Designing a minibinder against a Nocardioides flavoprotein

How does a small helical protein cover a surface that is mostly greasy, yet dotted with groups that need hydrogen bonds? That is the problem posed by this site on a flavoprotein from Nocardioides anomalus. Burying its aromatic and aliphatic side chains is favorable, but any polar group buried with them gives up water and needs a new partner.

The target sequence: MRTRRHSLALLALPDDGLTRRLYALLFEPYPGVRRLFAADVRPQAAMLRTAMQATLEHLGDRDWLSTALGALGAQHAAWGVTEPMYDAFEECMLAAMCELTGEGWTPALAEDWSATFGDVRDLMLAGAARVPPGDGPRA

The starting binder, 64 residues long: SKKEIIKILKDLIEEYGKESPELKKQLEKILKEVEKAPEGDKEMEEAATLAIALNVSSYIFANQ

Predicted starting complex, target first:
Amino acid sequence: MRTRRHSLALLALPDDGLTRRLYALLFEPYPGVRRLFAADVRPQAAMLRTAMQATLEHLGDRDWLSTALGALGAQHAAWGVTEPMYDAFEECMLAAMCELTGEGWTPALAEDWSATFGDVRDLMLAGAARVPPGDGPRA
Amino acid sequence: SKKEIIKILKDLIEEYGKESPELKKQLEKILKEVEKAPEGDKEMEEAATLAIALNVSSYIFANQ
């Protein structure tokens, strides 16, 4: 809840600063991914910013979040997304927020954001678990 | 596996390509790189999966 106000400040940064920084950090643990994105990630950063705004606008709507994030989680599982990939995304997002916030990044704010990402992750994983079970490990 | 990722990409291009030429372009870039990679390239498979998730999820939610 308190993260909504903080996110509005970060999402208002010029040139989609938060999401551009997120992508730059994400390419460090996954250098092969850079080849799969255009050299200029501004379109992807703008699209991710819009997606984050939509998610944050619905944080008070449990039915919307559960339905939308559950469906997304099932799609991610079908695409082969693993729990370490969720961990990497969160770590990079928190690092980007910390860097761009500077001295205003307190332990309490970090904990609030970690809890928010945990809730999103839990809803997505719950949706993945509702998909009919496969017969074995993912290929 | 490489085959599964290629199928996923082709299905997504078919599903979203007409409504979003930009997403189609992004997915086709990923597909091209995956097709060039040798079978069993786990690093490329992981990278492709992440790139798919980032591009498609962002598109879906940005157009809600």
């Amino acid at each position: 809840m308190r993260t909504r106000r903080h996110s509005l400040a970060l999402l208002a940064l010029p040139d989609d600063g938060l999401t551009r920084r997120l992508y730059a950090l994400l390419f460090e643990p996954y250098p092969g991914v850079r080849r799969l994105f255009a050299a200029d990630v501004r379109p992807q950063a703008a699209m991710l910013r819009t997606a984050m705004q939509a998610t944050l606008e619905h944080l008070g709507d449990r039915d919307w979040l559960s339905t939308a994030l559950g469906a997304l989680g099932a799609q991610h599982a079908a695409w082969g997304v693993t729990e370490p990939m969720y961990d990497a995304f969160e770590e990079c997002m928190l690092a980007a927020m910390c860097e761009l916030t500077g001295e205003g990044w307190t332990p309490a704010l970090a904990e609030d954001w970690s809890a928010t990402f945990g809730d999103v992750r839990d809803l997505m994983l719950a949706g993945a678990a509702r998909v009919p079970p496969g017969d074995g490990p993912r290929a | 596996s490489k085959k599964e990722i290629i199928k996923i990409l082709k299905d997504l291009i078919e599903e979203y390509g007409k409504e979003s030429p930009e997403l189609k372009k992004q997915l086709e870039k990923i597909l091209k790189e995956v097709e060039k990679a040798p079978e069993g390239d786990k690093e490329m498979e992981e990278a492709a999966t992440l790139a798919i998730a980032l591009n498609v999820s962002s598109y879906i939610f940005a157009n809600q």

The binder lays its third helix along the site, while its first helix meets target Trp79 and its second meets target Leu36 and Phe37. Every structure and outcome here is computed, and none comes from a binding experiment. Each candidate is made from, and compared with, the best design so far, called the baseline.

1. What do two arginines, Q26R/E46R, do to the starting design? The candidate ranks far worse. Binder Gln26 only grazes target Gln44, whereas binder Glu46 rests against target Met85. The candidate cannot be placed reliably on the target, so there are no new contacts to read. The charge reversal at position 46 is a plausible cause, but the substitutions cannot be separated.

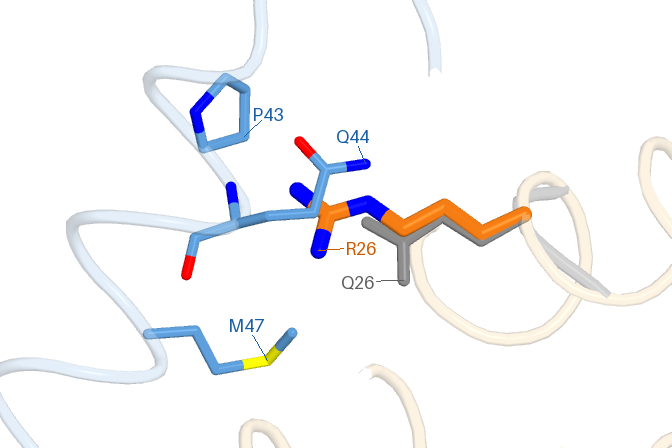
Q26R near target Pro43, Gln44 and Met47, with the candidate overlaid on the earlier pose, the old side chain gray, the new one orange and target residues blue. The close-ups each come from a single predicted structure, whose polar contacts are dashed; the text goes by what most predictions agree on, which may be fewer bonds.

2. Is there room for two methionines in the middle of helix 3, A53M/L54M? Predicted affinity is about unchanged, and the baseline stays. Binder residue 53 keeps target His76 and trades Trp79 for Val81 and Phe89. Residue 54 keeps target Tyr23 and Phe89 but loses Leu26 and Phe37. These flexible chains seem to redistribute the packing without improving it.

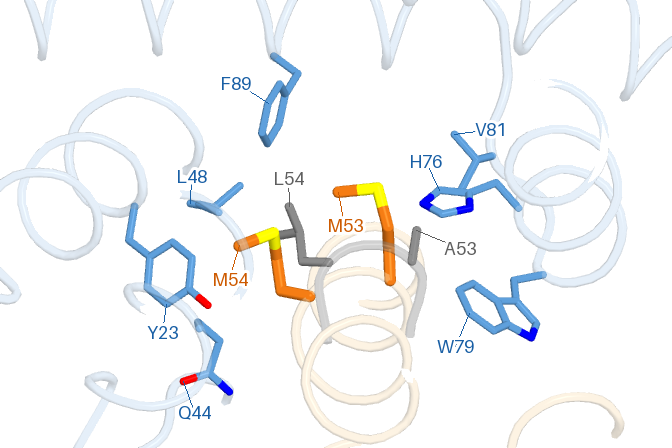
A53M/L54M among target Tyr23, His76, Trp79, Val81 and Phe89.

3. What about E4R/S58A, which reverses a charge in helix 1 and removes a hydroxyl in helix 3? This is a predicted gain, and both substitutions enter the baseline. Binder Glu4 has no lasting partner, but Arg4 hydrogen-bonds to the target backbone at Ala78 and Asp135. Binder Ala58 keeps serine's contact with target Met47, though not Leu48. Arginine's reach may help, as may a nonpolar residue beside methionine.

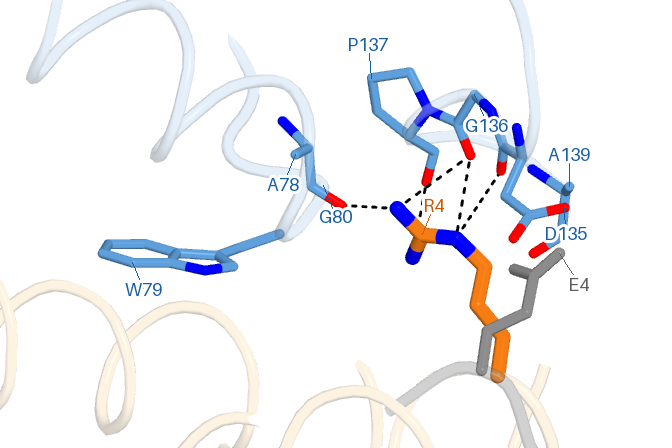
E4R beside target Ala78, Trp79 and Asp135.

4. How does E22K/A47L fare, with a lysine in helix 2 and a larger side chain in helix 3? It ranks worse. Binder Lys22 loses the contact that glutamate makes with target Pro43. Binder Leu47 adds target Tyr30 to alanine's neighbors, Gly32 and Val33. Leucine may crowd a close approach between the proteins, although the charge reversal could also be responsible.

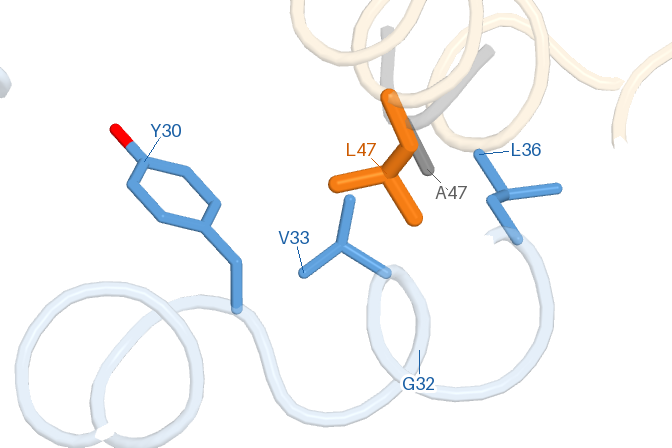
A47L with target Tyr30, Gly32 and Val33.

5. Suppose the binder's first residue becomes valine and helix 2 receives a ring, S1V/E33Y: what follows? Predicted affinity is lower. Binder Val1 loses serine's faint touch on target Ala139, while Tyr33 keeps target Leu36 and adds Arg35. Farther away, binder Phe61 leaves target Trp64 and Ala68, so the local addition may cost packing elsewhere.

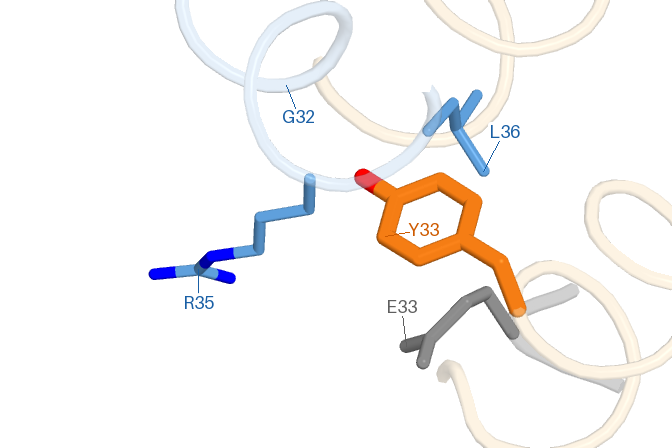
E33Y near target Gly32, Arg35 and Leu36.

6. What happens when helix 3 becomes more hydrophobic through L50F/N55I? The candidate ranks better and becomes the baseline. Binder Leu50 touches target Tyr30 and Val33, whereas Phe50 settles among target Leu26, Phe27, Met85, Ala88 and Phe89. Binder residue 55 exchanges a hydrogen bond to target Gln44 for contact with Phe37. Both substitutions plausibly bury more nonpolar surface, and neither can claim the credit alone.

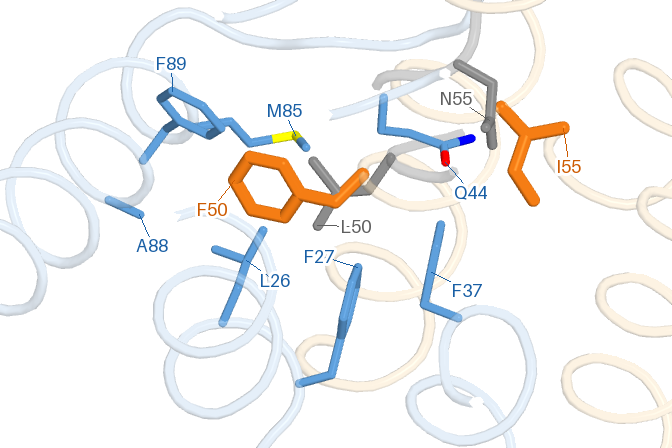
L50F/N55I among target Leu26, Phe27, Phe37, Gln44, Met85 and Phe89.

7. Can helix 3 grow at one position and shrink at another, as in A47W/I52V? The result is a predicted loss. Binder Trp47 keeps alanine's contacts with target Phe27 and Tyr30, hydrogen-bonds to the latter, and reaches Leu26, Met85 and Ala88. Binder Val52, however, loses isoleucine's hold on target Trp79. The whole binder moves, and its Lys29 and Ile30 leave target Leu36, which may outweigh what the ring adds.

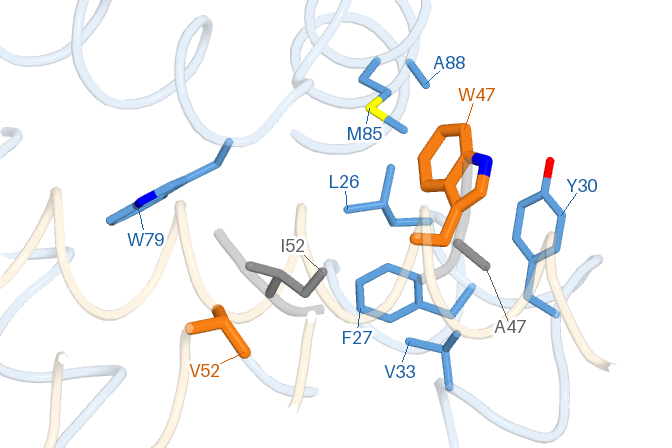
A47W/I52V with target Phe27, Tyr30, Trp79 and Met85.

8. What of aromatic rings toward both ends of helix 3, A47Y/I60W? This candidate ranks worse. Binder residue 47 keeps target Tyr30 and swaps Phe27 for Gly32 and Val33. Residue 60 leaves target Trp79 for Ala68 and Leu72, and binder Ala53 loses Trp79 too. New polar contacts, including a salt bridge from binder Glu33 to target Arg35, apparently fail to compensate.

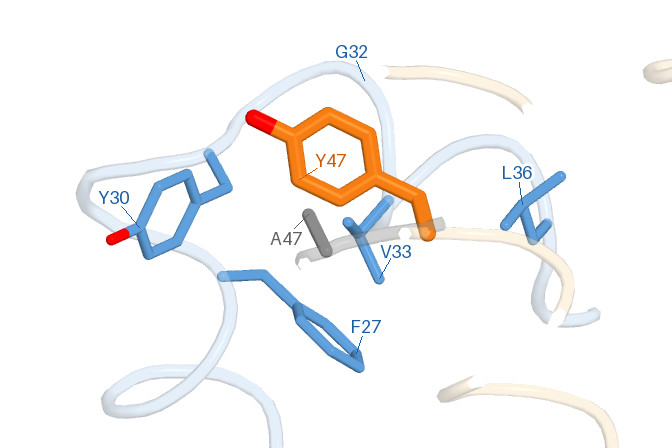
A47Y beside target Phe27, Tyr30, Gly32 and Val33.

9. How does the design respond to K29M/I60A, which removes a charge and shortens a side chain? Its predicted affinity is lower. Binder Met29 lies against target Leu36 just as lysine does, but Ala60 cannot reach target Trp79 as isoleucine can. That missing contact is the visible suspect, though the lost charge may matter too.

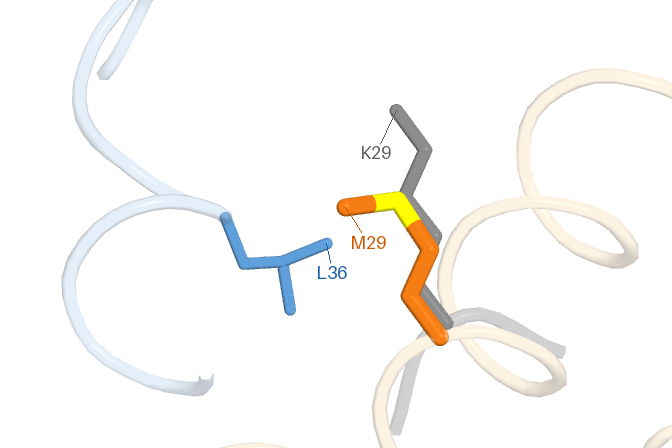
K29M next to target Leu36.

10. What if leucine returns to position 50 and lysine takes position 55, F50L/I55K? The ranking is about level, so the baseline stands. Binder Leu50 withdraws from the ring's pocket to target Tyr30 and Val33. Binder Lys55 retains target Phe37 and adds Gln44, and binder Ser57 gains a hydrogen bond to target His76. Lysine's long hydrocarbon stem may stand in for isoleucine.

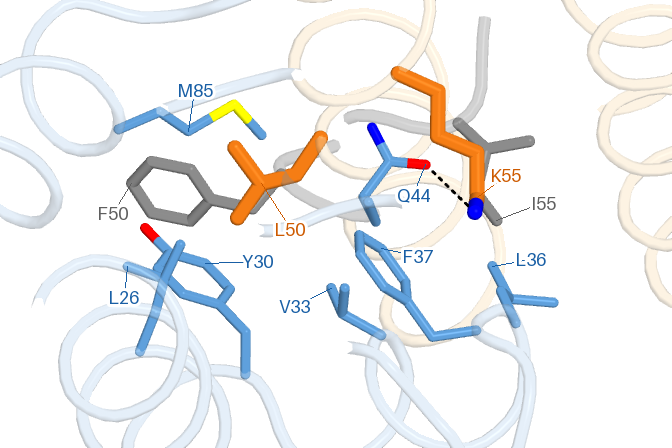
F50L/I55K with target Tyr30, Val33, Phe37 and Gln44.

11. What do a tyrosine and a proline in helix 3, M44Y/A53P, bring? They bring a large predicted loss. Binder residue 44 keeps target Val33 and adds Gly32, but loses Tyr30 and the backbone hydrogen bond to it. Binder Pro53 adds target His76 and Val81 to alanine's Trp79, while binder Thr49 and Ile52 lose contacts nearby. Proline lacks the amide hydrogen that a helix needs, so distortion is a reasonable inference.

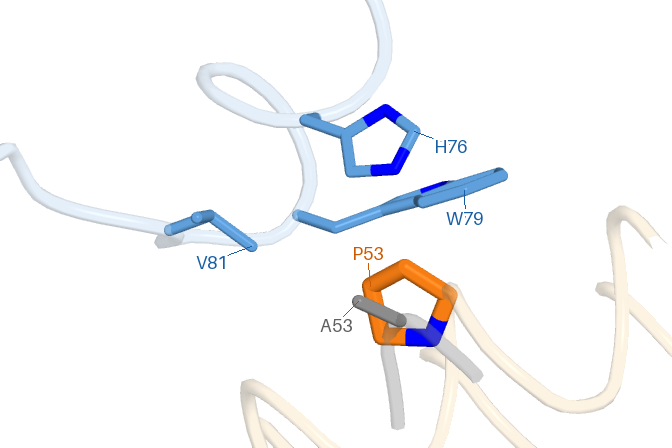
A53P among target His76, Trp79 and Val81.

12. What is the effect of trimming two large hydrophobic residues, L54S/F61V? Predicted affinity hardly moves, and the baseline is kept. Binder Leu54 nestles against target Tyr23, Phe27 and Phe37, whereas Ser54 hydrogen-bonds to Tyr23. Binder residue 61 moves from target Met47 and Thr50 to Ala51. The new bond, with another from binder Ser57 to target His76, may offset the lost packing.

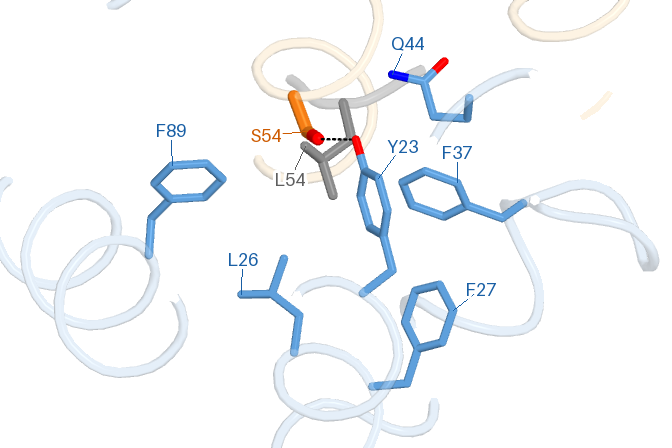
L54S near target Tyr23, Phe27 and Phe37.

13. And if a charge reversal in helix 2 accompanies alanine at position 61, E33R/F61A? The candidate ranks far worse. The binder sits differently: its residue 33 goes from target Gly32 and Val33 to Trp79, and its residue 61 leaves target Met47 and Thr50 and merely brushes Ala88. Contacts with target Leu36 and Met85 are lost as well. Either substitution could have unseated it.

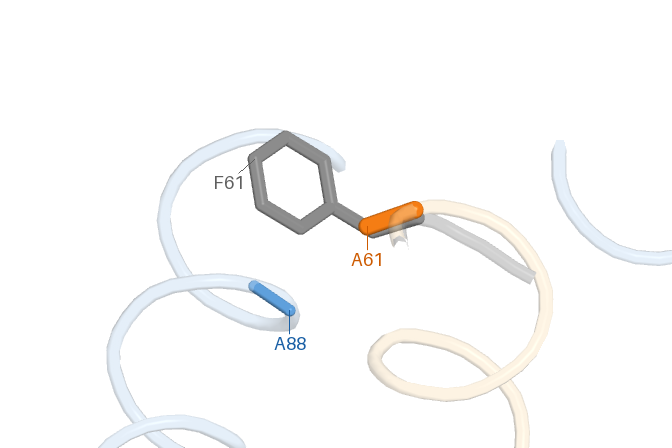
F61A near target Ala88, with the old binder overlaid on the new pose.

14. How does leucine at 50 combine with an acid at 60, F50L/I60E? Predicted affinity is lower. Of the ring's target partners, binder Leu50 keeps only Met85, while picking up Tyr30 and Val33. Binder residue 60 gives up target Trp79 and scarcely reaches Gln75. Since Leu50 is tolerated in candidate 10, suspicion falls on a carboxylate with no good partner, though Lys55 may have compensated there.

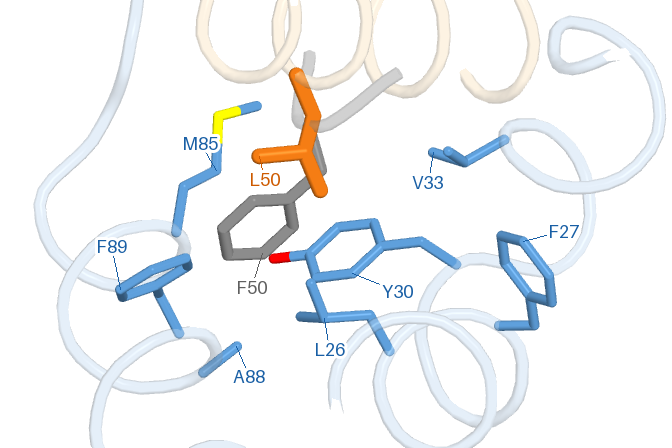
F50L among target Phe27, Tyr30, Val33, Met85 and Phe89.

15. What comes of placing a valine and an acid side by side, F50V/A51E? There is no clear predicted gain or loss, and neither is adopted. Binder Val50 retains only target Phe27 and Met85. Binder Glu51 leaves alanine's partners, target Phe27 and Phe37, touches Leu36, and hydrogen-bonds to Tyr23 and the Ala38 backbone. These bonds may repay the packing that is lost.

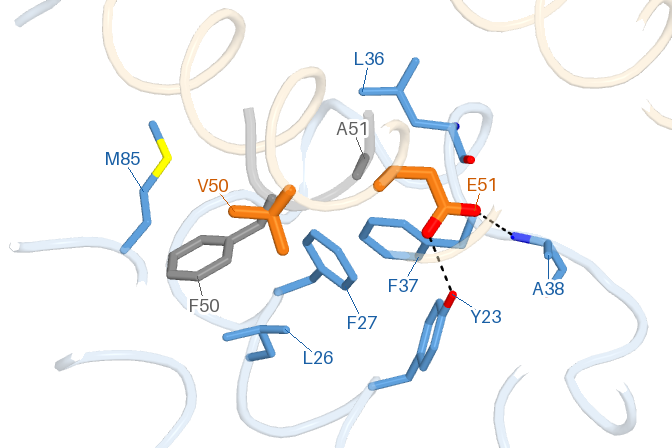
F50V/A51E with target Tyr23, Phe27, Ala38 and Met85.

16. Where does F50L/I55A land, with smaller side chains at both positions? It ranks worse. Binder Leu50 touches only target Tyr30, and Ala55 loses target Phe37 without finding a replacement. This candidate differs from candidate 10 only at position 55, which suggests that, at least alongside Leu50, a side chain long enough to reach target Phe37 is valuable.

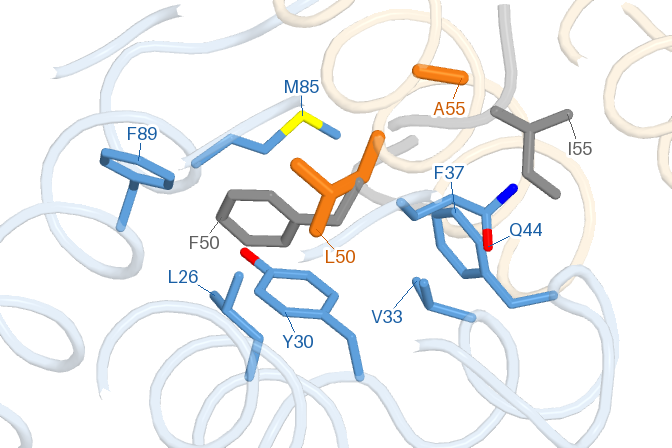
F50L/I55A near target Tyr30, Phe37 and Met85.

17. How do proline and glutamine do as neighbors, A53P/L54Q? Predicted affinity is far lower. Binder Gln54 loses target Phe27 but keeps Phe37 and Tyr23, hydrogen-bonding to the latter. Binder Pro53 again adds target His76 and Val81, and binder Lys29 leaves target Leu36. These contacts hardly explain so large a drop. Methionine and serine are tolerated at 54, so backbone strain from proline is the likelier cause.

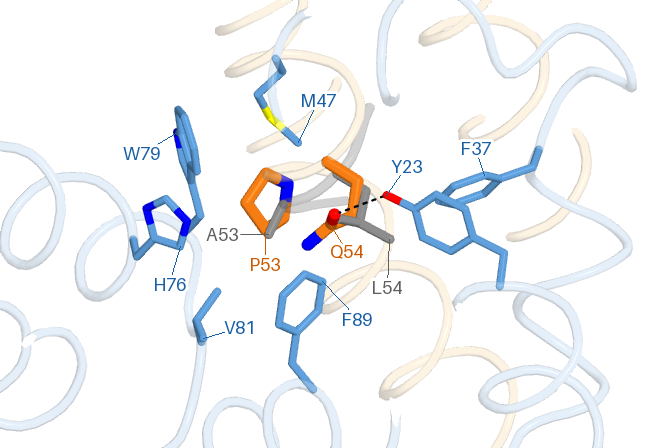
A53P/L54Q among target Tyr23, Phe37, His76, Trp79 and Val81.

18. What do two neutral amides, Q26N/I60Q, achieve? They give a predicted gain, and both join the baseline. Binder residue 26 stays marginal, skimming target Ala38 and Gln44 instead of Leu36. Binder Gln60 exchanges isoleucine's contact with target Trp79 for a hydrogen bond to Gln75. Binder Lys29 and Ser57 also gain hydrogen bonds, to the target's Phe37 backbone and His76 respectively. An amide may suit position 60 by pairing without the cost of desolvating a charge, although Asn26 could contribute.

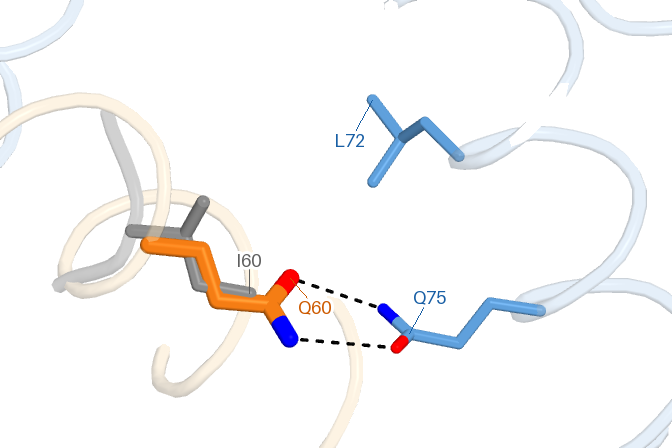
I60Q beside target Leu72 and Gln75, with the old binder overlaid on the new pose.

Candidate 18 is the best design overall. It carries E4R/Q26N/L50F/N55I/S58A/I60Q, ranks far better than the start, and has a confidently predicted interface.

Its sequence: SKKRIIKILKDLIEEYGKESPELKKNLEKILKEVEKAPEGDKEMEEAATFAIALIVSAYQFANQ

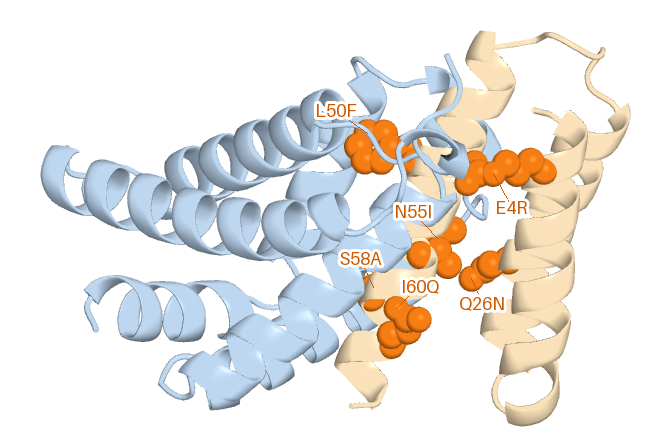
The final complex, with the target pale blue, the binder pale orange and side chains that differ from the start as orange spheres.

So what does this target want from a binder? The predictions favor an unbroken third helix with a largely hydrophobic face. Binder Phe50 and Leu54 cover the region around target Leu26, Met85 and Phe89, a long side chain at 55 reaches target Phe37, Ala58 meets target Met47, and Phe61 lies by target Trp64 and Leu72. On the flanks, binder Ile8, Leu12, Ile52 and Val56 surround target Trp79, and helix 2 covers target Leu36. Smaller residues at binder positions 50, 54 and 61 can break even, in candidates that also gain hydrogen bonds.

Around that core, the predictions favor polar groups with definite partners: binder Arg4 with the target backbone at Ala78, Ser57 with target His76, and Gln60 with target Gln75. They disfavor proline at binder position 53, bulk in place of Ala47, and alanine at 55 or 60. Candidates with glutamate or tryptophan at 60, or without binder Glu33 or Glu46, also rank worse. Because the substitutions come in pairs, these preferences remain inferences, and an added contact is best judged by what happens to the rest of the modelled interface.